# Nanobody design against peptidyl-prolyl cis-trans isomerase

The target is peptidyl-prolyl cis-trans isomerase: MTTSPIATATATMHTNRGDIKIALFGNHAPKTVANFVGLAQGTKEYSTTNASGGSSGPFYDGAVFHRVIGGFMIQGGDPTGTGRGGPGYKFEDEFHPELVFDKPYLLAMANAGPGTNGSQFFITVGQTPHLNRKHTIFGEVVDPDSRGVVDAIANTATDRGDRPTEPVVIESVTVS

The starting nanobody, numbered sequentially and not by an antibody scheme, is: EVQLVESGGGLVQAGGSLRLSCVASGIDISLRMMAWYRQPPGNERDWVATIYKEEAFYADSVKGRFTVSRDNAKNTLYLQMNSLEPEDTATYYCWDYKNKIWGQGTLVTVSS

Here is the predicted structure of the unmutated complex.
Amino acid sequence: MTTSPIATATATMHTNRGDIKIALFGNHAPKTVANFVGLAQGTKEYSTTNASGGSSGPFYDGAVFHRVIGGFMIQGGDPTGTGRGGPGYKFEDEFHPELVFDKPYLLAMANAGPGTNGSQFFITVGQTPHLNRKHTIFGEVVDPDSRGVVDAIANTATDRGDRPTEPVVIESVTVS
Amino acid sequence: EVQLVESGGGLVQAGGSLRLSCVASGIDISLRMMAWYRQPPGNERDWVATIYKEEAFYADSVKGRFTVSRDNAKNTLYLQMNSLEPEDTATYYCWDYKNKIWGQGTLVTVSS
Repeated sequence: MTTSPIATATATMHTNRGDIKIALFGNHAPKTVANFVGLAQGTKEYSTTNASGGSSGPFYDGAVFHRVIGGFMIQGGDPTGTGRGGPGYKFEDEFHPELVFDKPYLLAMANAGPGTNGSQFFITVGQTPHLNRKHTIFGEVVDPDSRGVVDAIANTATDRGDRPTEPVVIESVTVS
Repeated sequence: EVQLVESGGGLVQAGGSLRLSCVASGIDISLRMMAWYRQPPGNERDWVATIYKEEAFYADSVKGRFTVSRDNAKNTLYLQMNSLEPEDTATYYCWDYKNKIWGQGTLVTVSS
């Protein structure tokens, strides 16, 4: 019987498509969770422009899910919305042997190779074992209503570049 | 209706090669993330390879020996299997991530 990791905090992404509540695994991926929470709350220092056009404060407010692939994942957390942006720093991966991409609704860091985590993240909507040991898993969407929001986003119409034709916007992120 | 039909399995000697095909209908595979899985006798399905656009990904156990590809004109996904080992014996399935559907499978038996 598979057991879920113990959550150390809950993030709620308040999007224009609904709320997504995410259990965060601060014991399995402490640096990654601290980075995500710090960026979300504006308590982590960064050197780039945030999604609202400012140089300080909540990093993700106004960011979009800029890359959506049905059956695979929804990706966001880039303040520029281009897929090439981030907070101006990179940090190491935090792989845990018990956290693998064997179920949907996992929250993980996007990257450009080993040790290149910044601000971008994705939420899976299927099993994605090709990502094992390549992306830090640091949370899970457990709540059924929240999973429904993720599914609706994953099925939104997209252009050739996998960008939603109607923007999906993270209006704010609260952590409890 | 989306359908995936695998073929190309059979009996092959260790060290040999086979190419599996998965013909799709009801979807355009050029726009899809697709995968190959396999189910060894008496075991669960294991991921083998995934392809999306120009990128391909492989399980460690098959890297360097297997190649996933597709022919968009024929709407067909391929798995080229080289240097086959008895441990590669399994029923091989193609998988469409978006519709979450499997084909019927094609049996590959690798004899020593």

All structures and binding outcomes here are computational predictions, and none comes from an experiment.

## The CDR2 and CDR3 contacts

Step 1 makes three mutations in the binder's CDR2: threonine 50 to asparagine, tyrosine 52 to isoleucine and lysine 53 to arginine. The variant is predicted to bind far worse than the starting design. Originally, Thr50 rests against the target's His130, while Tyr52 packs against target Ile69 and hydrogen bonds to Asp162. Lys53 forms a salt bridge with the same aspartate and a hydrogen bond to the backbone of target Arg160. The variant cannot be placed reliably on the target, so no single mutation can be blamed.

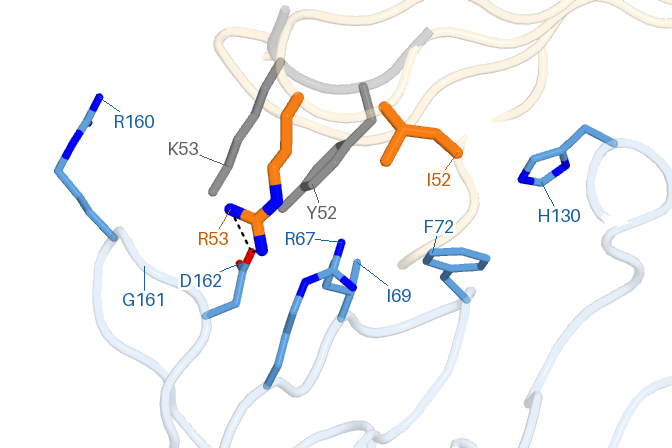
Lysine 53 to arginine and tyrosine 52 to isoleucine near target Ile69, Arg160 and Asp162, with old side chains in gray, new ones in orange and target residues in blue. These views use one predicted model apiece and draw its polar contacts as dashes; the text follows the consensus of the predictions, so the two can differ.

Step 2 changes phenylalanine 57 to histidine in CDR2 and asparagine 99 to serine in CDR3. Predicted binding is improved, and this design becomes the current lead. The binder's His57 lies against target His130 as the phenylalanine did, offering a smaller, more polar ring. Position 99 has no stable contact before or after, so the contacts do not show where the gain comes from.

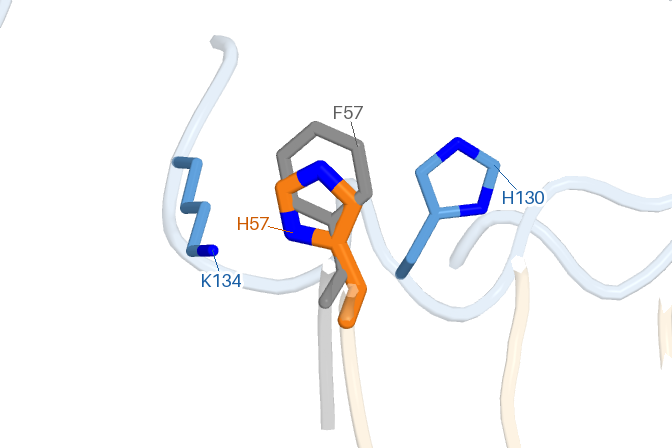
Phenylalanine 57 to histidine beside target His130 and Lys134.

Step 3 mutates tyrosine 97 to arginine and lysine 100 to threonine, both in CDR3. The predicted effect is strongly negative. In the current lead, Tyr97 lies against target Gly71, and Lys100 only grazes target Val125. The variant has no dependable bound structure. A charged arginine may be a poor match for the flat backbone surface at a glycine, but the two mutations are not separated.

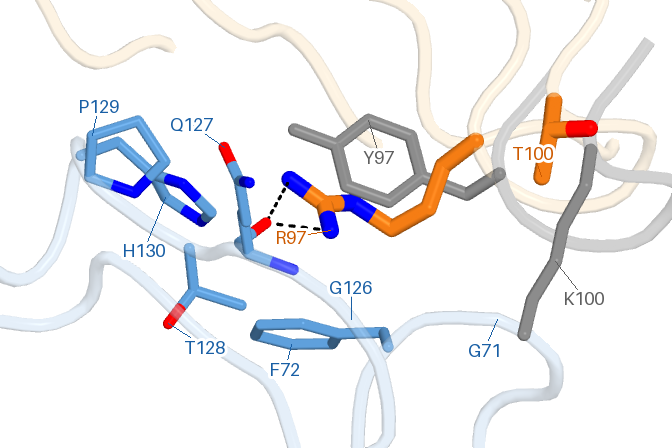
Tyrosine 97 to arginine and lysine 100 to threonine, with target Gly71, Phe72 and the stretch from Gly126 to His130.

Step 4 changes only tyrosine 52 to phenylalanine, which is computed to be highly unfavorable. The ring still packs against target Ile69, but without the hydroxyl it cannot hydrogen bond to Asp162. Elsewhere, the binder's Thr50 gains contact with target His130 and its His57 bonds to target Lys134, without making up the loss. Since only the hydroxyl is removed, its bond to the aspartate is probably central to this interface.

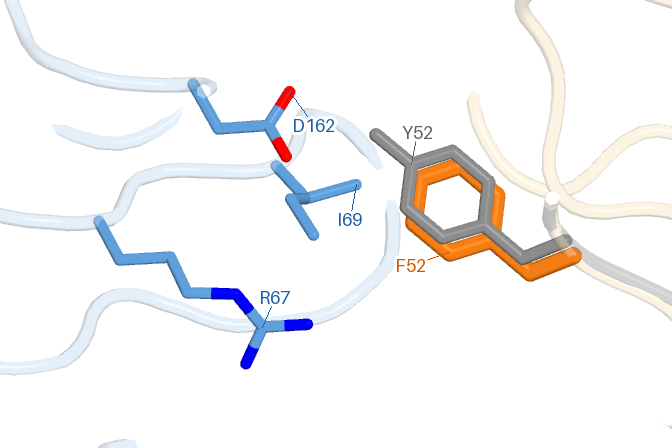
Tyrosine 52 to phenylalanine among target Arg67, Ile69 and Asp162.

Step 5 combines tyrosine 52 to glutamate, lysine 53 to arginine and lysine 100 to serine. Predicted binding is sharply reduced, and no reliable pose emerges. The mutations replace both binder side chains that engage target Asp162, along with the lysine that brushes target Val125. Glutamate would bring a negative charge toward the aspartate, a plausible but unisolated cause.

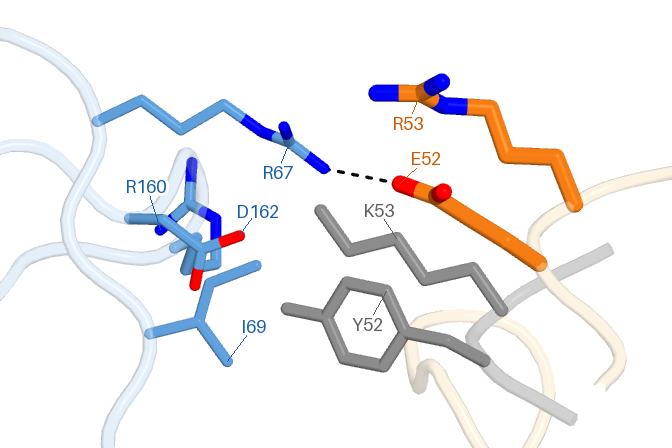
Tyrosine 52 to glutamate and lysine 53 to arginine, with target Arg67, Ile69, Arg160 and Asp162.

Step 6 takes histidine 57 to tryptophan. This design is predicted to bind better and becomes the current lead. Trp57 keeps the contact with target His130, and its broader ring system probably covers that side chain more fully. CDR3 also gains contacts: Tyr97 now packs against and hydrogen bonds to His130, and Lys100 bonds to the backbone of target Val125. Part of the benefit may therefore be indirect.

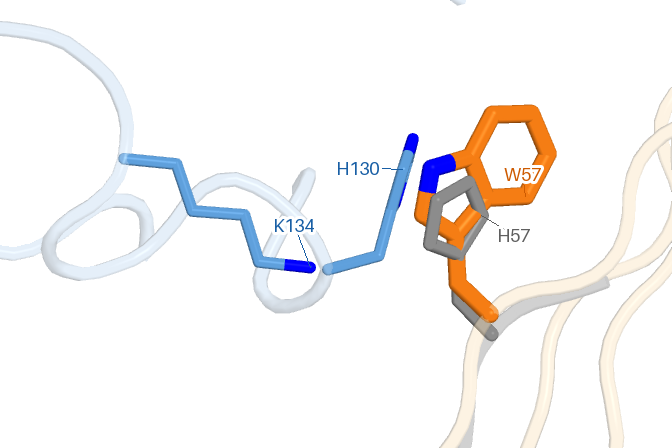
Histidine 57 to tryptophan next to target His130 and Lys134.

## The Asp162 site and CDR1

Step 7 mutates tyrosine 52 to arginine, and the predicted effect is negative. Arg52 preserves the packing against target Ile69 and replaces the hydrogen bond to Asp162 with a salt bridge, while the binder's Met33 picks up contact with target His130. However, the new positive charge sits close to target Arg67. Repulsion there likely offsets the salt bridge, whereas neutral tyrosine reaches the aspartate without that cost.

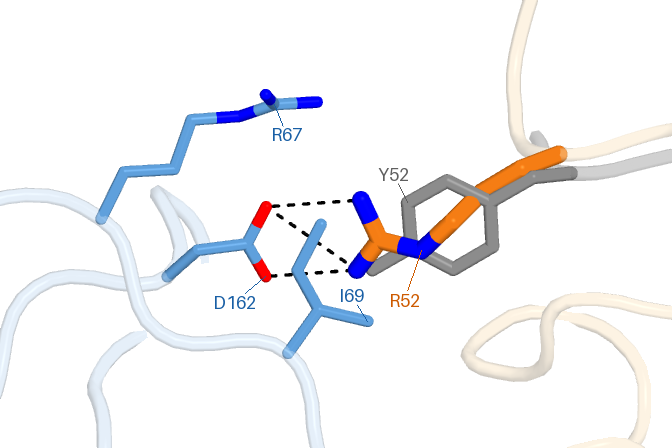
Tyrosine 52 to arginine, with target Arg67, Ile69 and Asp162.

Step 8 pairs isoleucine 29 to valine in CDR1 with tyrosine 52 to arginine. The pair is predicted to bind much worse than the current lead. Arg52 again pairs with target Asp162 close to Arg67, and the binder's Lys53 loses its bond to the backbone of target Arg160. Neither residue at position 29 has a lasting target contact. The smaller valine might support the loop less well, but the contacts do not establish why the drop is larger.

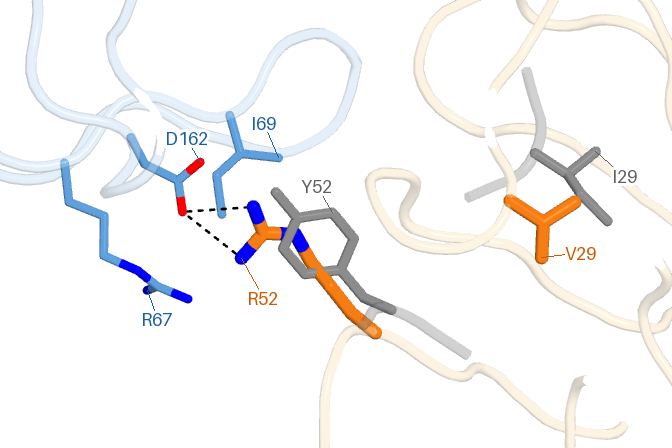
Tyrosine 52 to arginine and isoleucine 29 to valine, shown with target Arg67, Ile69 and Asp162.

Step 9 changes methionine 33 to phenylalanine, tyrosine 52 to lysine and tyrosine 97 to asparagine. The combination is computed to be very unfavorable. It alters three contacts together: Met33 against target Phe72, Tyr52 against Ile69 and Asp162, and Tyr97 against Gly71 and His130. The resulting complex is too uncertain to show what each replacement does.

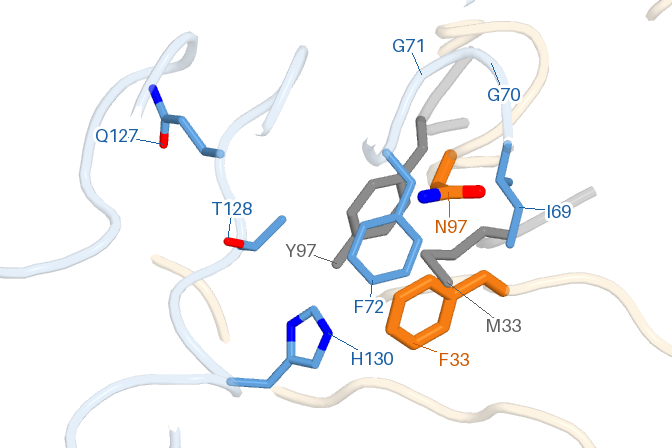
Tyrosine 97 to asparagine and methionine 33 to phenylalanine near target Gly71, Phe72 and His130.

Step 10 introduces leucine 31 to arginine, tyrosine 52 to arginine and lysine 98 to arginine. Predicted binding is reduced. Leu31 had no regular partner, and its replacement comes near the like-charged target Arg160. Arg98 rests against target Gly70 just as the lysine did. Arg52 repeats its approach to target Arg67, and since that mutation is unfavorable alone, it could account for the result.

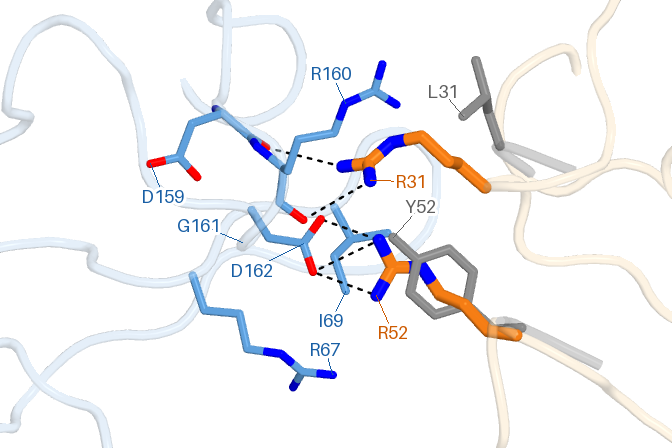
Tyrosine 52 to arginine and leucine 31 to arginine, with target Arg67, Ile69, Arg160 and Asp162.

Step 11 changes aspartate 28 to leucine along with tyrosine 52 to arginine, and the variant is predicted to bind worse. Position 28, in CDR1, makes no sustained target contact with either side chain. Arg52 still sits by target Asp162 and Arg67, and the bond from binder Lys53 to the target Arg160 backbone is lost. The outcome resembles that of Arg52 alone, revealing little about position 28.

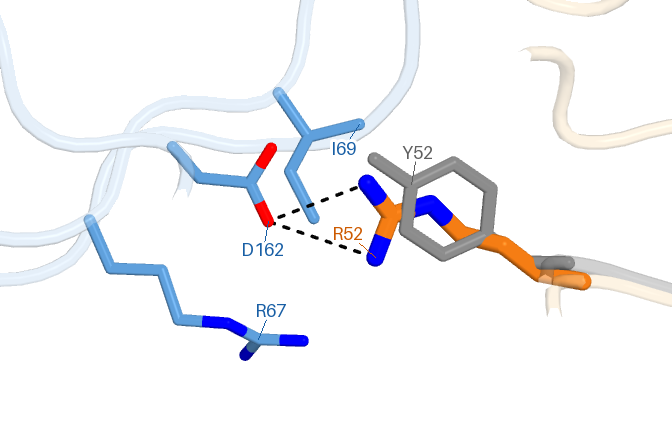
Tyrosine 52 to arginine near target Arg67, Ile69 and Asp162.

Step 12 makes the mutations arginine 32 to histidine, tyrosine 52 to arginine and lysine 98 to arginine. The predicted effect is negative. Position 32 has no steady partner on the target, and position 98 keeps its contact with target Gly70. Arg52 brings the same mix of attraction to target Asp162 and repulsion from Arg67, and the binder's Tyr97 loses its hydrogen bond to target His130.

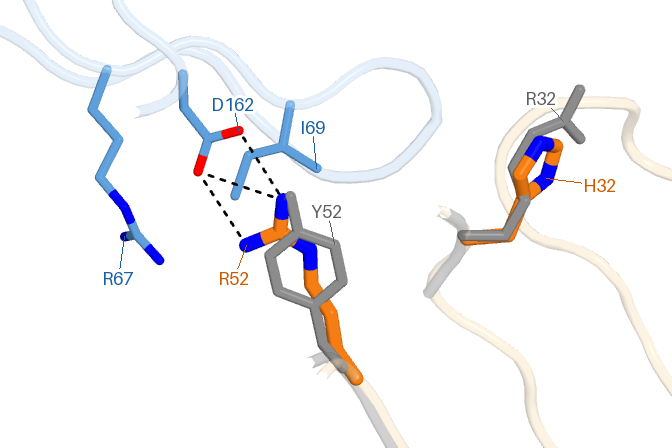
Tyrosine 52 to arginine and arginine 32 to histidine, shown with target Arg67, Ile69 and Asp162.

Step 13 combines leucine 31 to arginine, arginine 32 to histidine and lysine 98 to arginine. Predicted binding is improved, and all three pass into the current lead. The contacts offer no clear reason: Arg31 lies near the like charge of target Arg160, His32 has no stable contact, and Arg98 stays against target Gly70. Each appeared with Arg52 in step 10 or 12, so a mutation from an unfavorable combination can still belong to a favorable one.

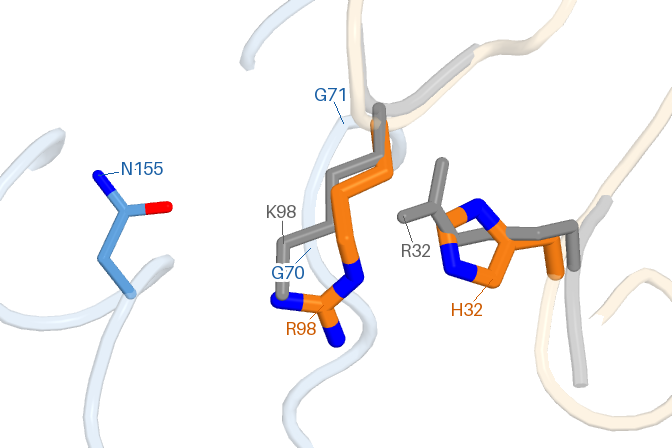
Lysine 98 to arginine and arginine 32 to histidine, with target Gly70, Gly71 and Asn155.

## The Gly70 and Gly71 loop and nearby contacts

Step 14 changes tyrosine 52 to phenylalanine and arginine 98 to tyrosine. This variant is predicted to bind far worse. Tyr98 maintains the contact with target Gly70, and Phe52 the one with Ile69. The hydrogen bond to target Asp162 disappears, however, as does the bond from binder Lys53 to the target Arg160 backbone. Given step 4, the missing hydroxyl may be explanation enough.

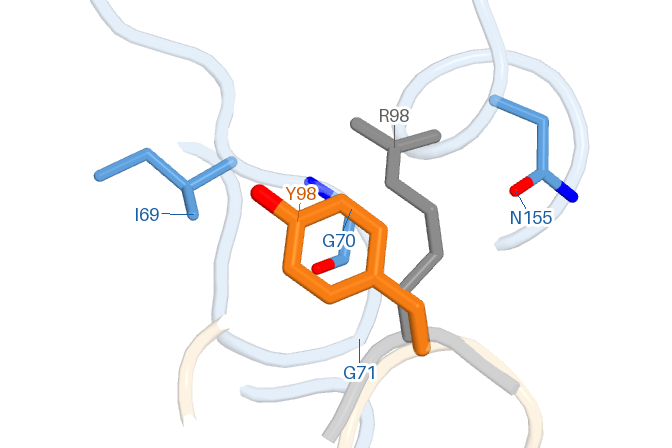
Arginine 98 to tyrosine beside target Ile69, Gly70, Gly71 and Asn155.

Step 15 mutates tyrosine 52 to arginine and tyrosine 97 to glycine, which is computed to be unfavorable. Gly97 gives up the packing against target His130 and hardly reaches Gly71. Arg52 again bridges to target Asp162 near Arg67. The binder's Arg31 gains a salt bridge to Asp162 and a bond to the backbone of target Asp159, but these added polar contacts do not rescue the design.

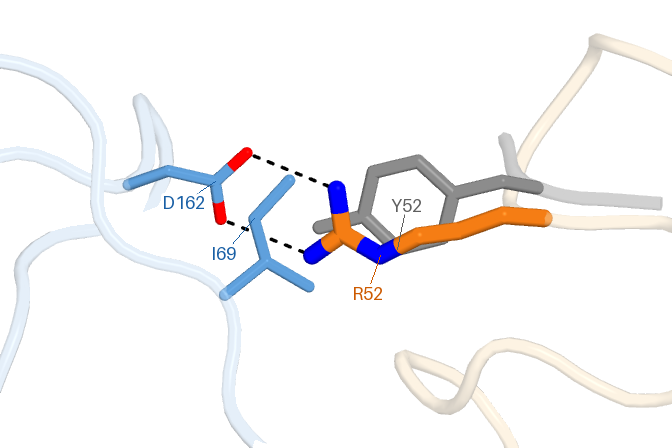
Tyrosine 52 to arginine, with target Ile69 and Asp162.

Step 16 changes alanine 56 to leucine in CDR2 and arginine 98 to lysine. The predicted effect is positive, making this the current lead. Position 56 has no consistent target contact, and the restored Lys98 lies against target Gly70 as arginine did. The gains appear nearby: binder Tyr52 now also packs against target Asp162, and binder Glu55 forms a salt bridge with target Arg67. Leu56 may shift CDR2 to allow this, though its effect is not isolated.

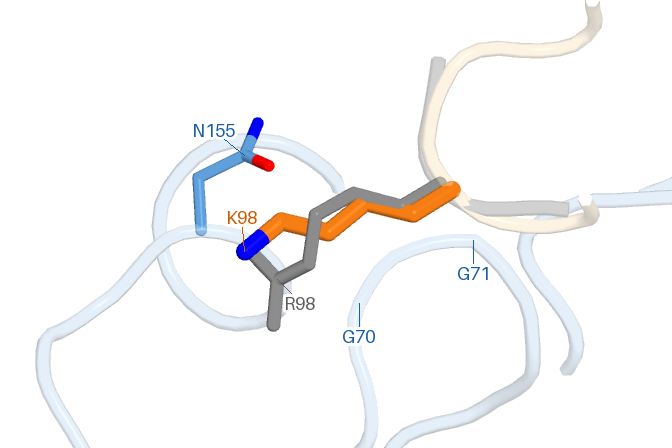
Arginine 98 to lysine near target Gly70, Gly71 and Asn155.

Step 17 mutates threonine 50 to valine and tyrosine 97 to leucine. The design is predicted to bind better, and both mutations are kept. Val50 stays against target His130, with a methyl in place of the hydroxyl that may suit packing on a ring. Leu97 loses the tyrosine's packing and hydrogen bond with His130 and only skims target Gly71. Those tyrosine contacts appear dispensable here, but the contacts do not explain the net gain, and neither mutation can take the credit alone.

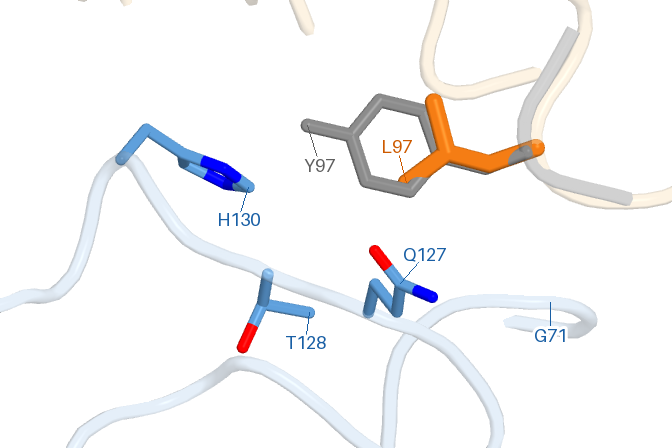
Tyrosine 97 to leucine, with target Gly71, Gln127, Thr128 and His130.

## The whole interface

The design from step 17 is the best overall, with a confidently modelled interface and far better predicted binding than the start. It differs from the starting nanobody at Arg31, His32, Val50, Leu56, Trp57, Leu97 and Ser99.

Its sequence is: EVQLVESGGGLVQAGGSLRLSCVASGIDISRHMMAWYRQPPGNERDWVAVIYKEELWYADSVKGRFTVSRDNAKNTLYLQMNSLEPEDTATYYCWDLKSKIWGQGTLVTVSS

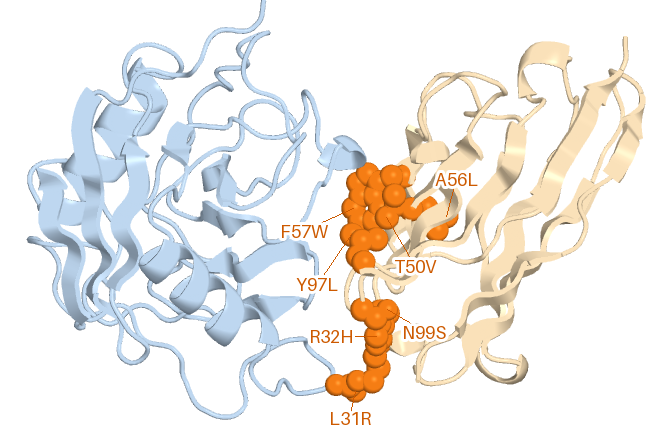
The final complex, with the target in pale blue, the binder in pale orange and the side chains that differ from the start as orange spheres.

## What this target wants from a binder

The predictions favor tyrosine at binder position 52, a neutral ring that packs against target Ile69 and hydrogen bonds to Asp162. Beside it, the best design uses Lys53 to engage target Asp162 and the Arg160 backbone, and Glu55 to pair with target Arg67.

Around target His130, the predictions favor aromatic and nonpolar side chains: tryptophan at binder position 57, supported by Val50 and the framework's Trp47, which also meets target Pro129. The binder's Met33 covers target Phe72, and its Lys100 bonds to the target Val125 backbone, though neither is tested alone. CDR3 seems more tolerant, with lysine or arginine at 98 against target Gly70, and tyrosine or leucine at 97 near Gly71.

The predictions argue most clearly against removing the hydroxyl of binder Tyr52 or putting a positive charge at that position, close to target Arg67. They also caution against replacing several contact residues together, since every variant without a reliable pose does so.